Mutating a nanobody against a Streptomyces BON domain-containing protein

The target was a BON domain-containing protein from Streptomyces, possibly one domain of it: MPAPNSAPRIVSRADLLKVFLRTDEELATEIRRTVVERLFPLSHEAVKVTVTEGIATLTGQVRDSHLLGMAERLTHSVEGIVQVHCQLETPTSP

The starting nanobody, numbered sequentially rather than by an antibody scheme: EVQLVESGGGLVQAGGSLRLSCVASGIIDDSKIMAWYRQPPGNERDWVATIWGSTLFYADSVKGRFTVSRDNAKNTLYLQMNSLEPEDTATYYCWDIFNSIWGQGTLVTVSS

Backbone model:
Amino acid sequence: MPAPNSAPRIVSRADLLKVFLRTDEELATEIRRTVVERLFPLSHEAVKVTVTEGIATLTGQVRDSHLLGMAERLTHSVEGIVQVHCQLETPTSP
Amino acid sequence: EVQLVESGGGLVQAGGSLRLSCVASGIIDDSKIMAWYRQPPGNERDWVATIWGSTLFYADSVKGRFTVSRDNAKNTLYLQMNSLEPEDTATYYCWDIFNSIWGQGTLVTVSS
């Protein structure tokens, strides 16, 4: 029994699933804030994050390169990410 | 929420040792990722060491001389610094990845 005037609801299963899905840009923003800025506090502005259909790609140069594997694992832990391509580079020493 | 307080710095002669502590004022979950950074006078802040669970990472300049460790029961991160050199002179900071917060730092001065 629908009761549209007293308890509005999402009317289909597809609509309910959309409520739990985040956009690629929302996921990319979360990765920048919760992974990149935290793991690479000295280099985070040089890192680019893109997300496409749950696949995250990280590119750029980082000074804290010891954490590349950690960045990949933490990025993969973001809900909605299904694959991570960590393409971060270390700058060549002077 | 965690606040970080570094301590243990001071004046030491080259070849000496110091142990730095970073005490968290809140609850720290086990297996958290934490790090030590340092800023020499007049220079940029640089990475020193990171602890991730039982895995330890060190900058090349400190390998074999510095040891990072953690005591979760005391909410404390340690940096044991041995064979100190004048180039180790810096303000040392701890970094907690989950809180994105720097401590205030503790000054280590290594004299010749």

No experiment stands behind these structures or binding outcomes; all are computed predictions.

In step 1, T50M and F57L, both in CDR2, likely made the nanobody a far looser binder. Both original residues had rested against target H66, and T50 had hydrogen-bonded to it. The variant could not be placed reliably on the target, and the paired mutations could not be judged separately. The starting design remained the parent.

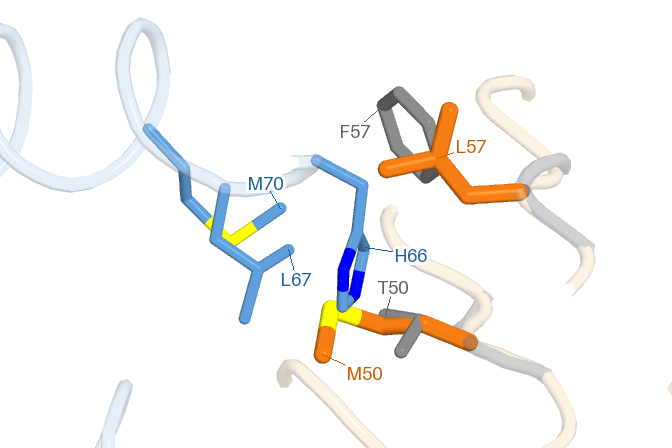
T50M and F57L laid onto the earlier design's pose, with old side chains gray, new ones orange, and target H66, L67 and M70 blue. Only one of the repeated predictions is pictured each time, with dashes for its possible hydrogen bonds; the description keeps to bonds found in a majority of the models.

In step 2, the sequence containing I97V in CDR3 was predicted to bind about as tightly as the parent. Isoleucine had touched target R38 and L39, while valine, one carbon smaller, reached only R38. The lost contact apparently mattered little, and the mutation was not kept.

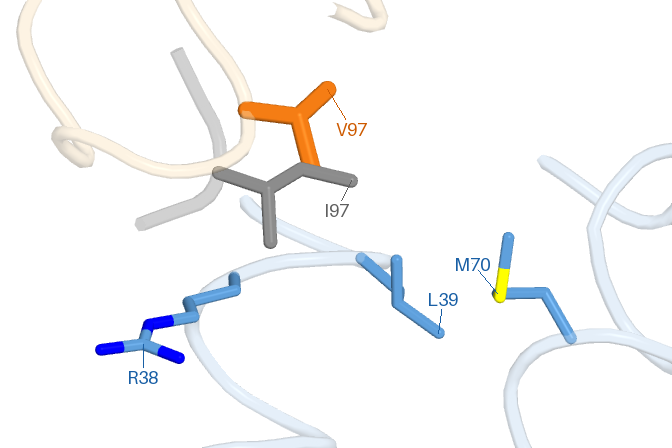
I97V beside target R38, L39 and M70.

Step 3, I97G, was a predicted gain for binding. Glycine only grazed target R38, but binder I33, W47 and W52 gained contacts with target L39, L67 and L74, respectively. Binder W47 and T50 lost their hydrogen bonds to target H66. Removing a side chain may have let the binder settle onto these hydrophobic leucines. This variant became the parent.

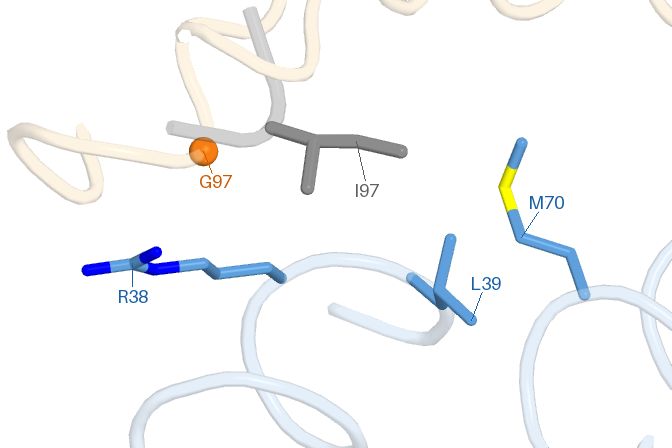
I97G beside target R38, L39 and M70.

Step 4, G53R in CDR2, moved predicted binding in no clear direction. Neither residue made a lasting contact with the target, so the added charge presumably had no partner. Binder I33 picked up target M70, without evident benefit, and the parent stayed.

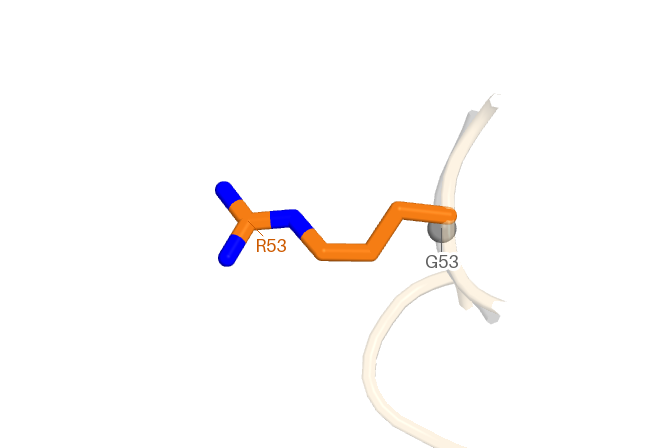
G53R, with no target residue near enough to draw.

Carrying I33T in CDR1, the binder of step 5 was impaired in modelled binding. Isoleucine had leaned on target R38 and L39, whereas threonine only brushed L39 and L74. A smaller, polar side chain probably covered these leucines poorly. New contacts from binder T50 and W52 to target M70 and R73 did not compensate, and I33 stayed.

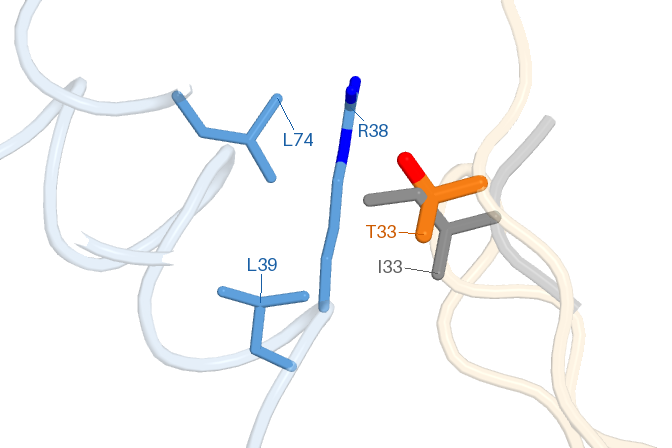
I33T among target R38, L39 and L74.

In step 6, G97W likely made the binder looser than the parent. Tryptophan reached target T34, R38 and L74, much more than glycine had, and binder T50 and W52 gained target M70 and R73. However, binder I33 and F57 came off target L39 and L67. The bulky ring seemed to make its own contacts at the expense of others, and it was dropped.

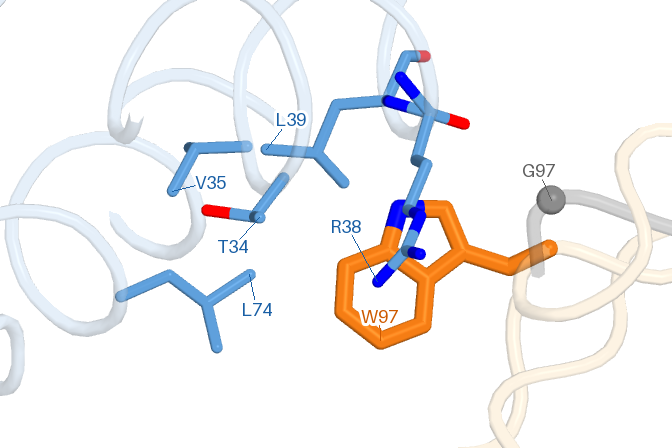
G97W among target T34, V35, R38, L39 and L74.

In step 7, the sequence containing G97E was predicted to bind far more loosely and was discarded. Glycine had lain close to target R38, with which glutamate could in principle pair, yet no dependable arrangement of the complex emerged. A nearby opposite charge was evidently not enough.

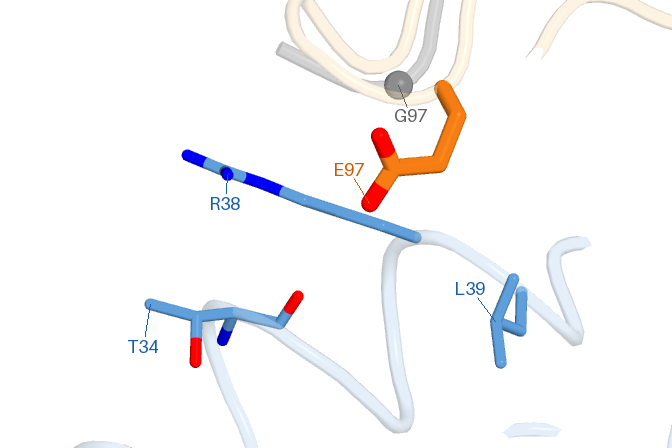
G97E near target T34, R38 and L39.

Step 8, F57I with G97R, was a large predicted loss. The ring of binder F57 had covered target H66, L67 and M70, while G97 had skimmed target R38. The variant had no trustworthy placement. Losing the ring or bringing two arginines together could each have hurt, and neither mutation was kept.

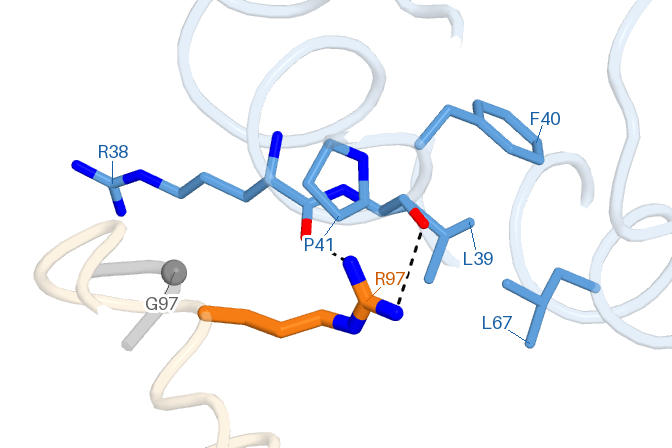
G97R with target R38, L39, F40, P41 and L67.

Step 9, W95L with G97N in CDR3, sent predicted binding sharply downward. Binder W95 had lain against target P41 and hydrogen-bonded to the backbone of R38, a bond that leucine's side chain cannot make. Asparagine also added bulk in place of glycine. Without a reliable model of the complex, the cause stayed unresolved, and the parent stood.

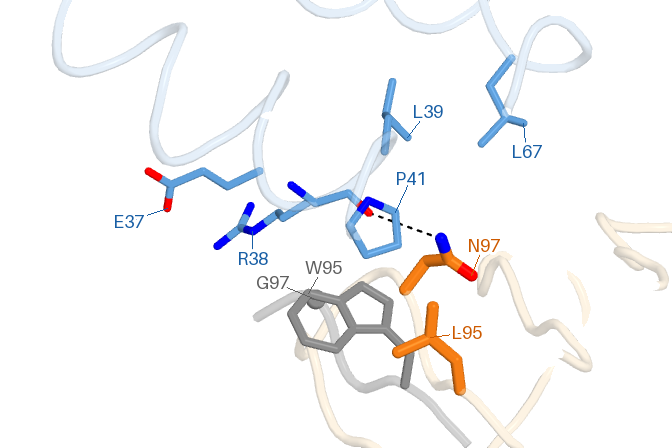
W95L and G97N with target E37, R38, L39, P41 and L67.

Carrying T55E in CDR2, the binder of step 10 was greatly improved in computed binding. Threonine had made no persistent contact, but glutamate formed a salt bridge with target R73. Binder I33 also gained target M70. The longer, negatively charged side chain probably turned an idle position into an anchor. T55E joined I97G in the parent.

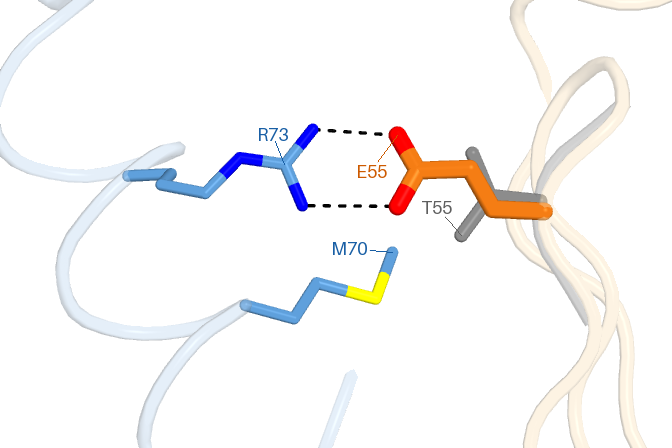
T55E beside target M70 and R73.

In step 11, I33V likely made the binder looser. Isoleucine had spanned target R38, L39 and M70; valine kept only L39, and binder D60 lost contact with target H66. Since valine is nonpolar and still fell short, as threonine had, reach seemed to matter here. I33 was retained.

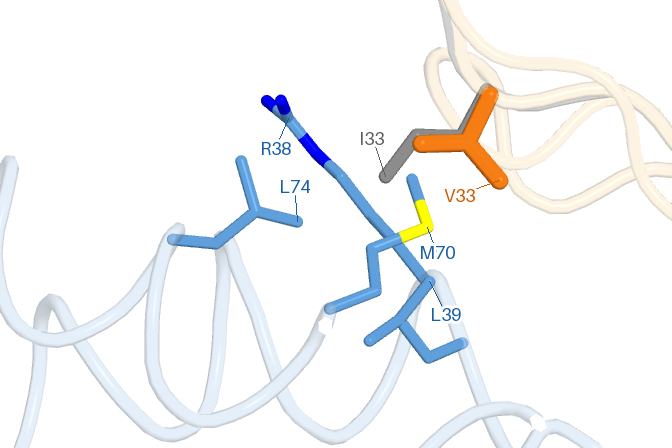
I33V among target R38, L39, M70 and L74.

In step 12, the sequence containing Y58I in CDR2 and G97S bound with roughly unchanged tightness in the prediction. Binder position 58 hardly met target H66 either way, while serine sat more closely against target R38 than glycine had. A small side chain at 97 thus seemed tolerable, at least in this pair, which was not carried forward.

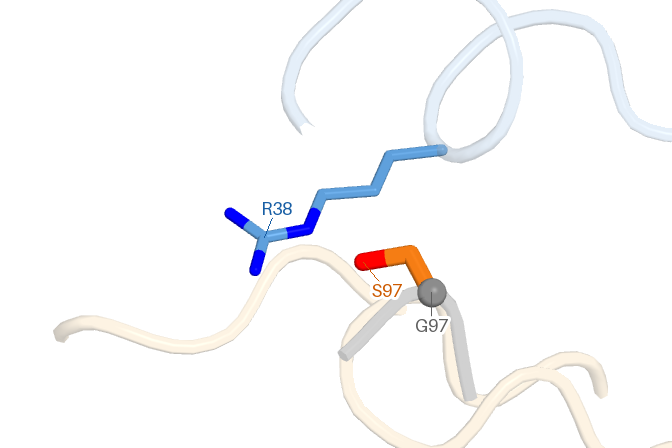
G97S beside target R38.

Step 13, G97M, was a large loss for modelled binding. Unlike glycine, methionine pressed against target R38, L39 and L74. Binder T50 and W52 gained target M70 and R73, and binder Y58 made a backbone hydrogen bond to target H66. But binder I33 and T50 left target L39 and L67. As with tryptophan, bulk apparently shifted the binder off those leucines, and G97 stayed.

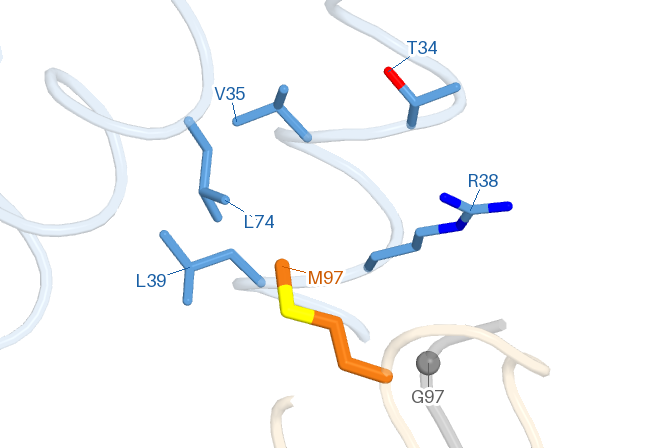
G97M among target T34, V35, R38, L39 and L74.

Step 14, F98W in CDR3, left predicted binding about level. Both aromatic rings rested on target R38, and the larger one found no additional partner. The parent kept F98.

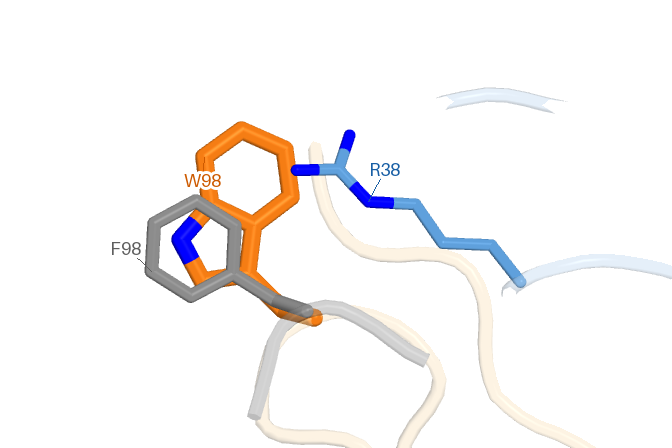
F98W beside target R38.

Carrying T50V, the binder of step 15 was severely impaired in predicted binding. Valine, which has a methyl in place of threonine's hydroxyl, kept target L67 and added M70. Binder I33 lost target M70, and binder Y58 gained a backbone hydrogen bond to target H66. These contacts did not explain so large a drop. T50 stayed.

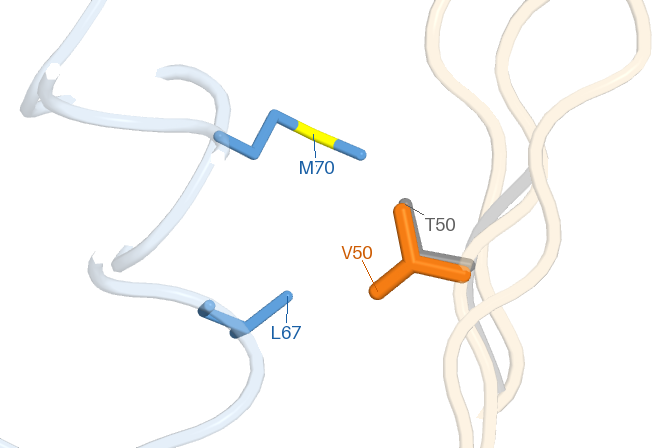
T50V beside target L67 and M70.

In step 16, W95H likely made the binder looser. Histidine still lay against target P41 but lacked tryptophan's hydrogen bond to the backbone of target R38. Although histidine can donate such a bond, its smaller ring probably could not reach. W95 was retained.

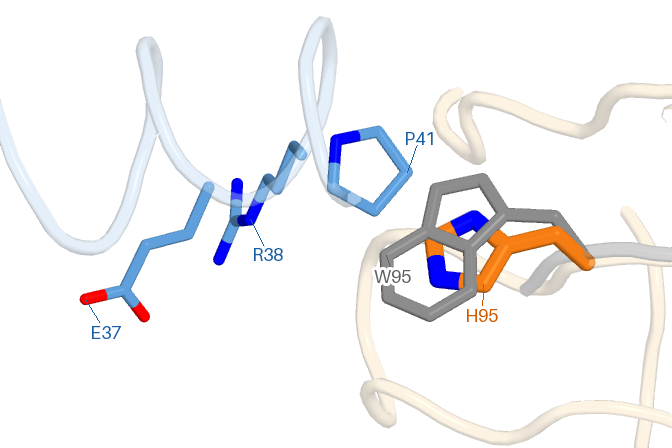
W95H near target E37, R38 and P41.

In step 17, the sequence containing Y58V and G97I was predicted to bind far more loosely. Binder position 58 still only grazed target H66. The restored isoleucine lay against target R38 and made a backbone hydrogen bond to it. Binder I33 traded target L39 for L74, binder T50 traded target L67 for M70, and binder W52 gained target R73. This resembled the shift with G97M, though Y58V could have contributed. Neither was kept.

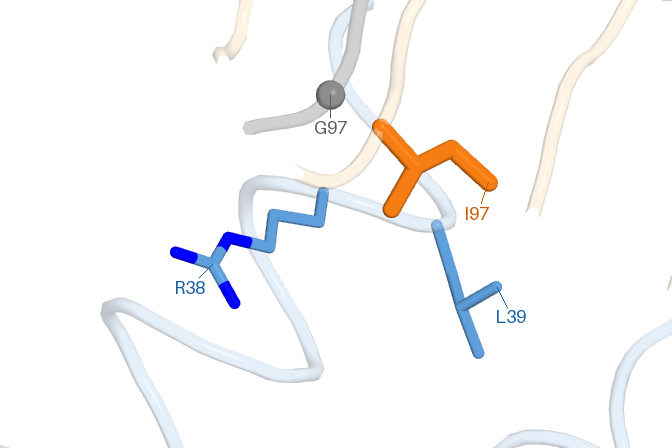
G97I beside target R38 and L39.

Step 18, W52L with Y58M in CDR2, was a predicted gain. Leucine kept tryptophan's contacts with target M70 and L74, and methionine, like tyrosine, scarcely reached target H66. Binder I33 and D60 lost packing against target M70 and H66, respectively. Leucine suits a hydrophobic patch, but the contacts did not explain the gain, and neither mutation could be credited alone. Both were kept.

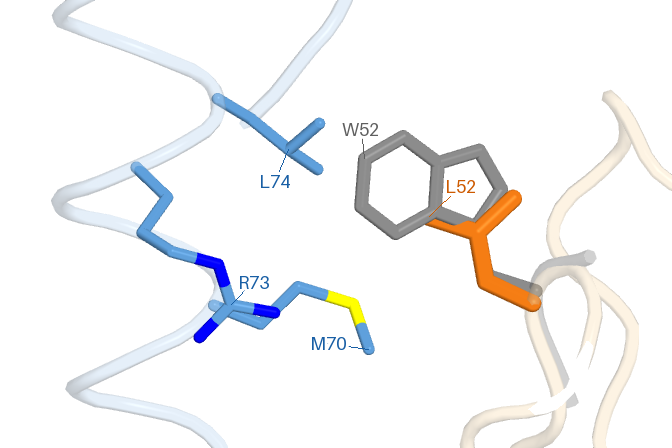
W52L near target M70, R73 and L74.

The best design carried W52L, T55E, Y58M and I97G, and was predicted to bind far better than the start, with a confidently modelled interface: EVQLVESGGGLVQAGGSLRLSCVASGIIDDSKIMAWYRQPPGNERDWVATILGSELFMADSVKGRFTVSRDNAKNTLYLQMNSLEPEDTATYYCWDGFNSIWGQGTLVTVSS

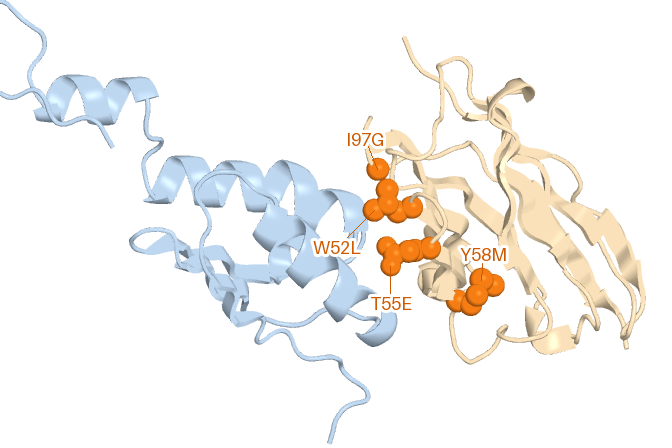
The final complex, with the target pale blue, the binder pale orange and side chains that differ from the start as orange spheres.

The predictions favored a binder that covered the target's hydrophobic residues: isoleucine at 33 against L39, threonine at 50 against L67, phenylalanine at 57 against L67 and M70, and a hydrophobic residue at 52 against M70 and L74. They also favored glutamate at 55 to pair with target R73, and tryptophan at 95 to meet target P41 and the R38 backbone. The framework, never mutated here, supplied much of the rest. Binder Y37, R45 and W102 covered the target's P41 and L42 loop, binder E44 and D46 paired with target R63, and binder W47 and D60 met target H66.

Binder position 97 fared best as glycine, with serine apparently tolerated. The changes to avoid, by these predictions, were bulk or glutamate at 97, shorter side chains at 33 or 95, and valine at 50. Extra local contacts did not pay when the binder lost its seating on target L39 and L67.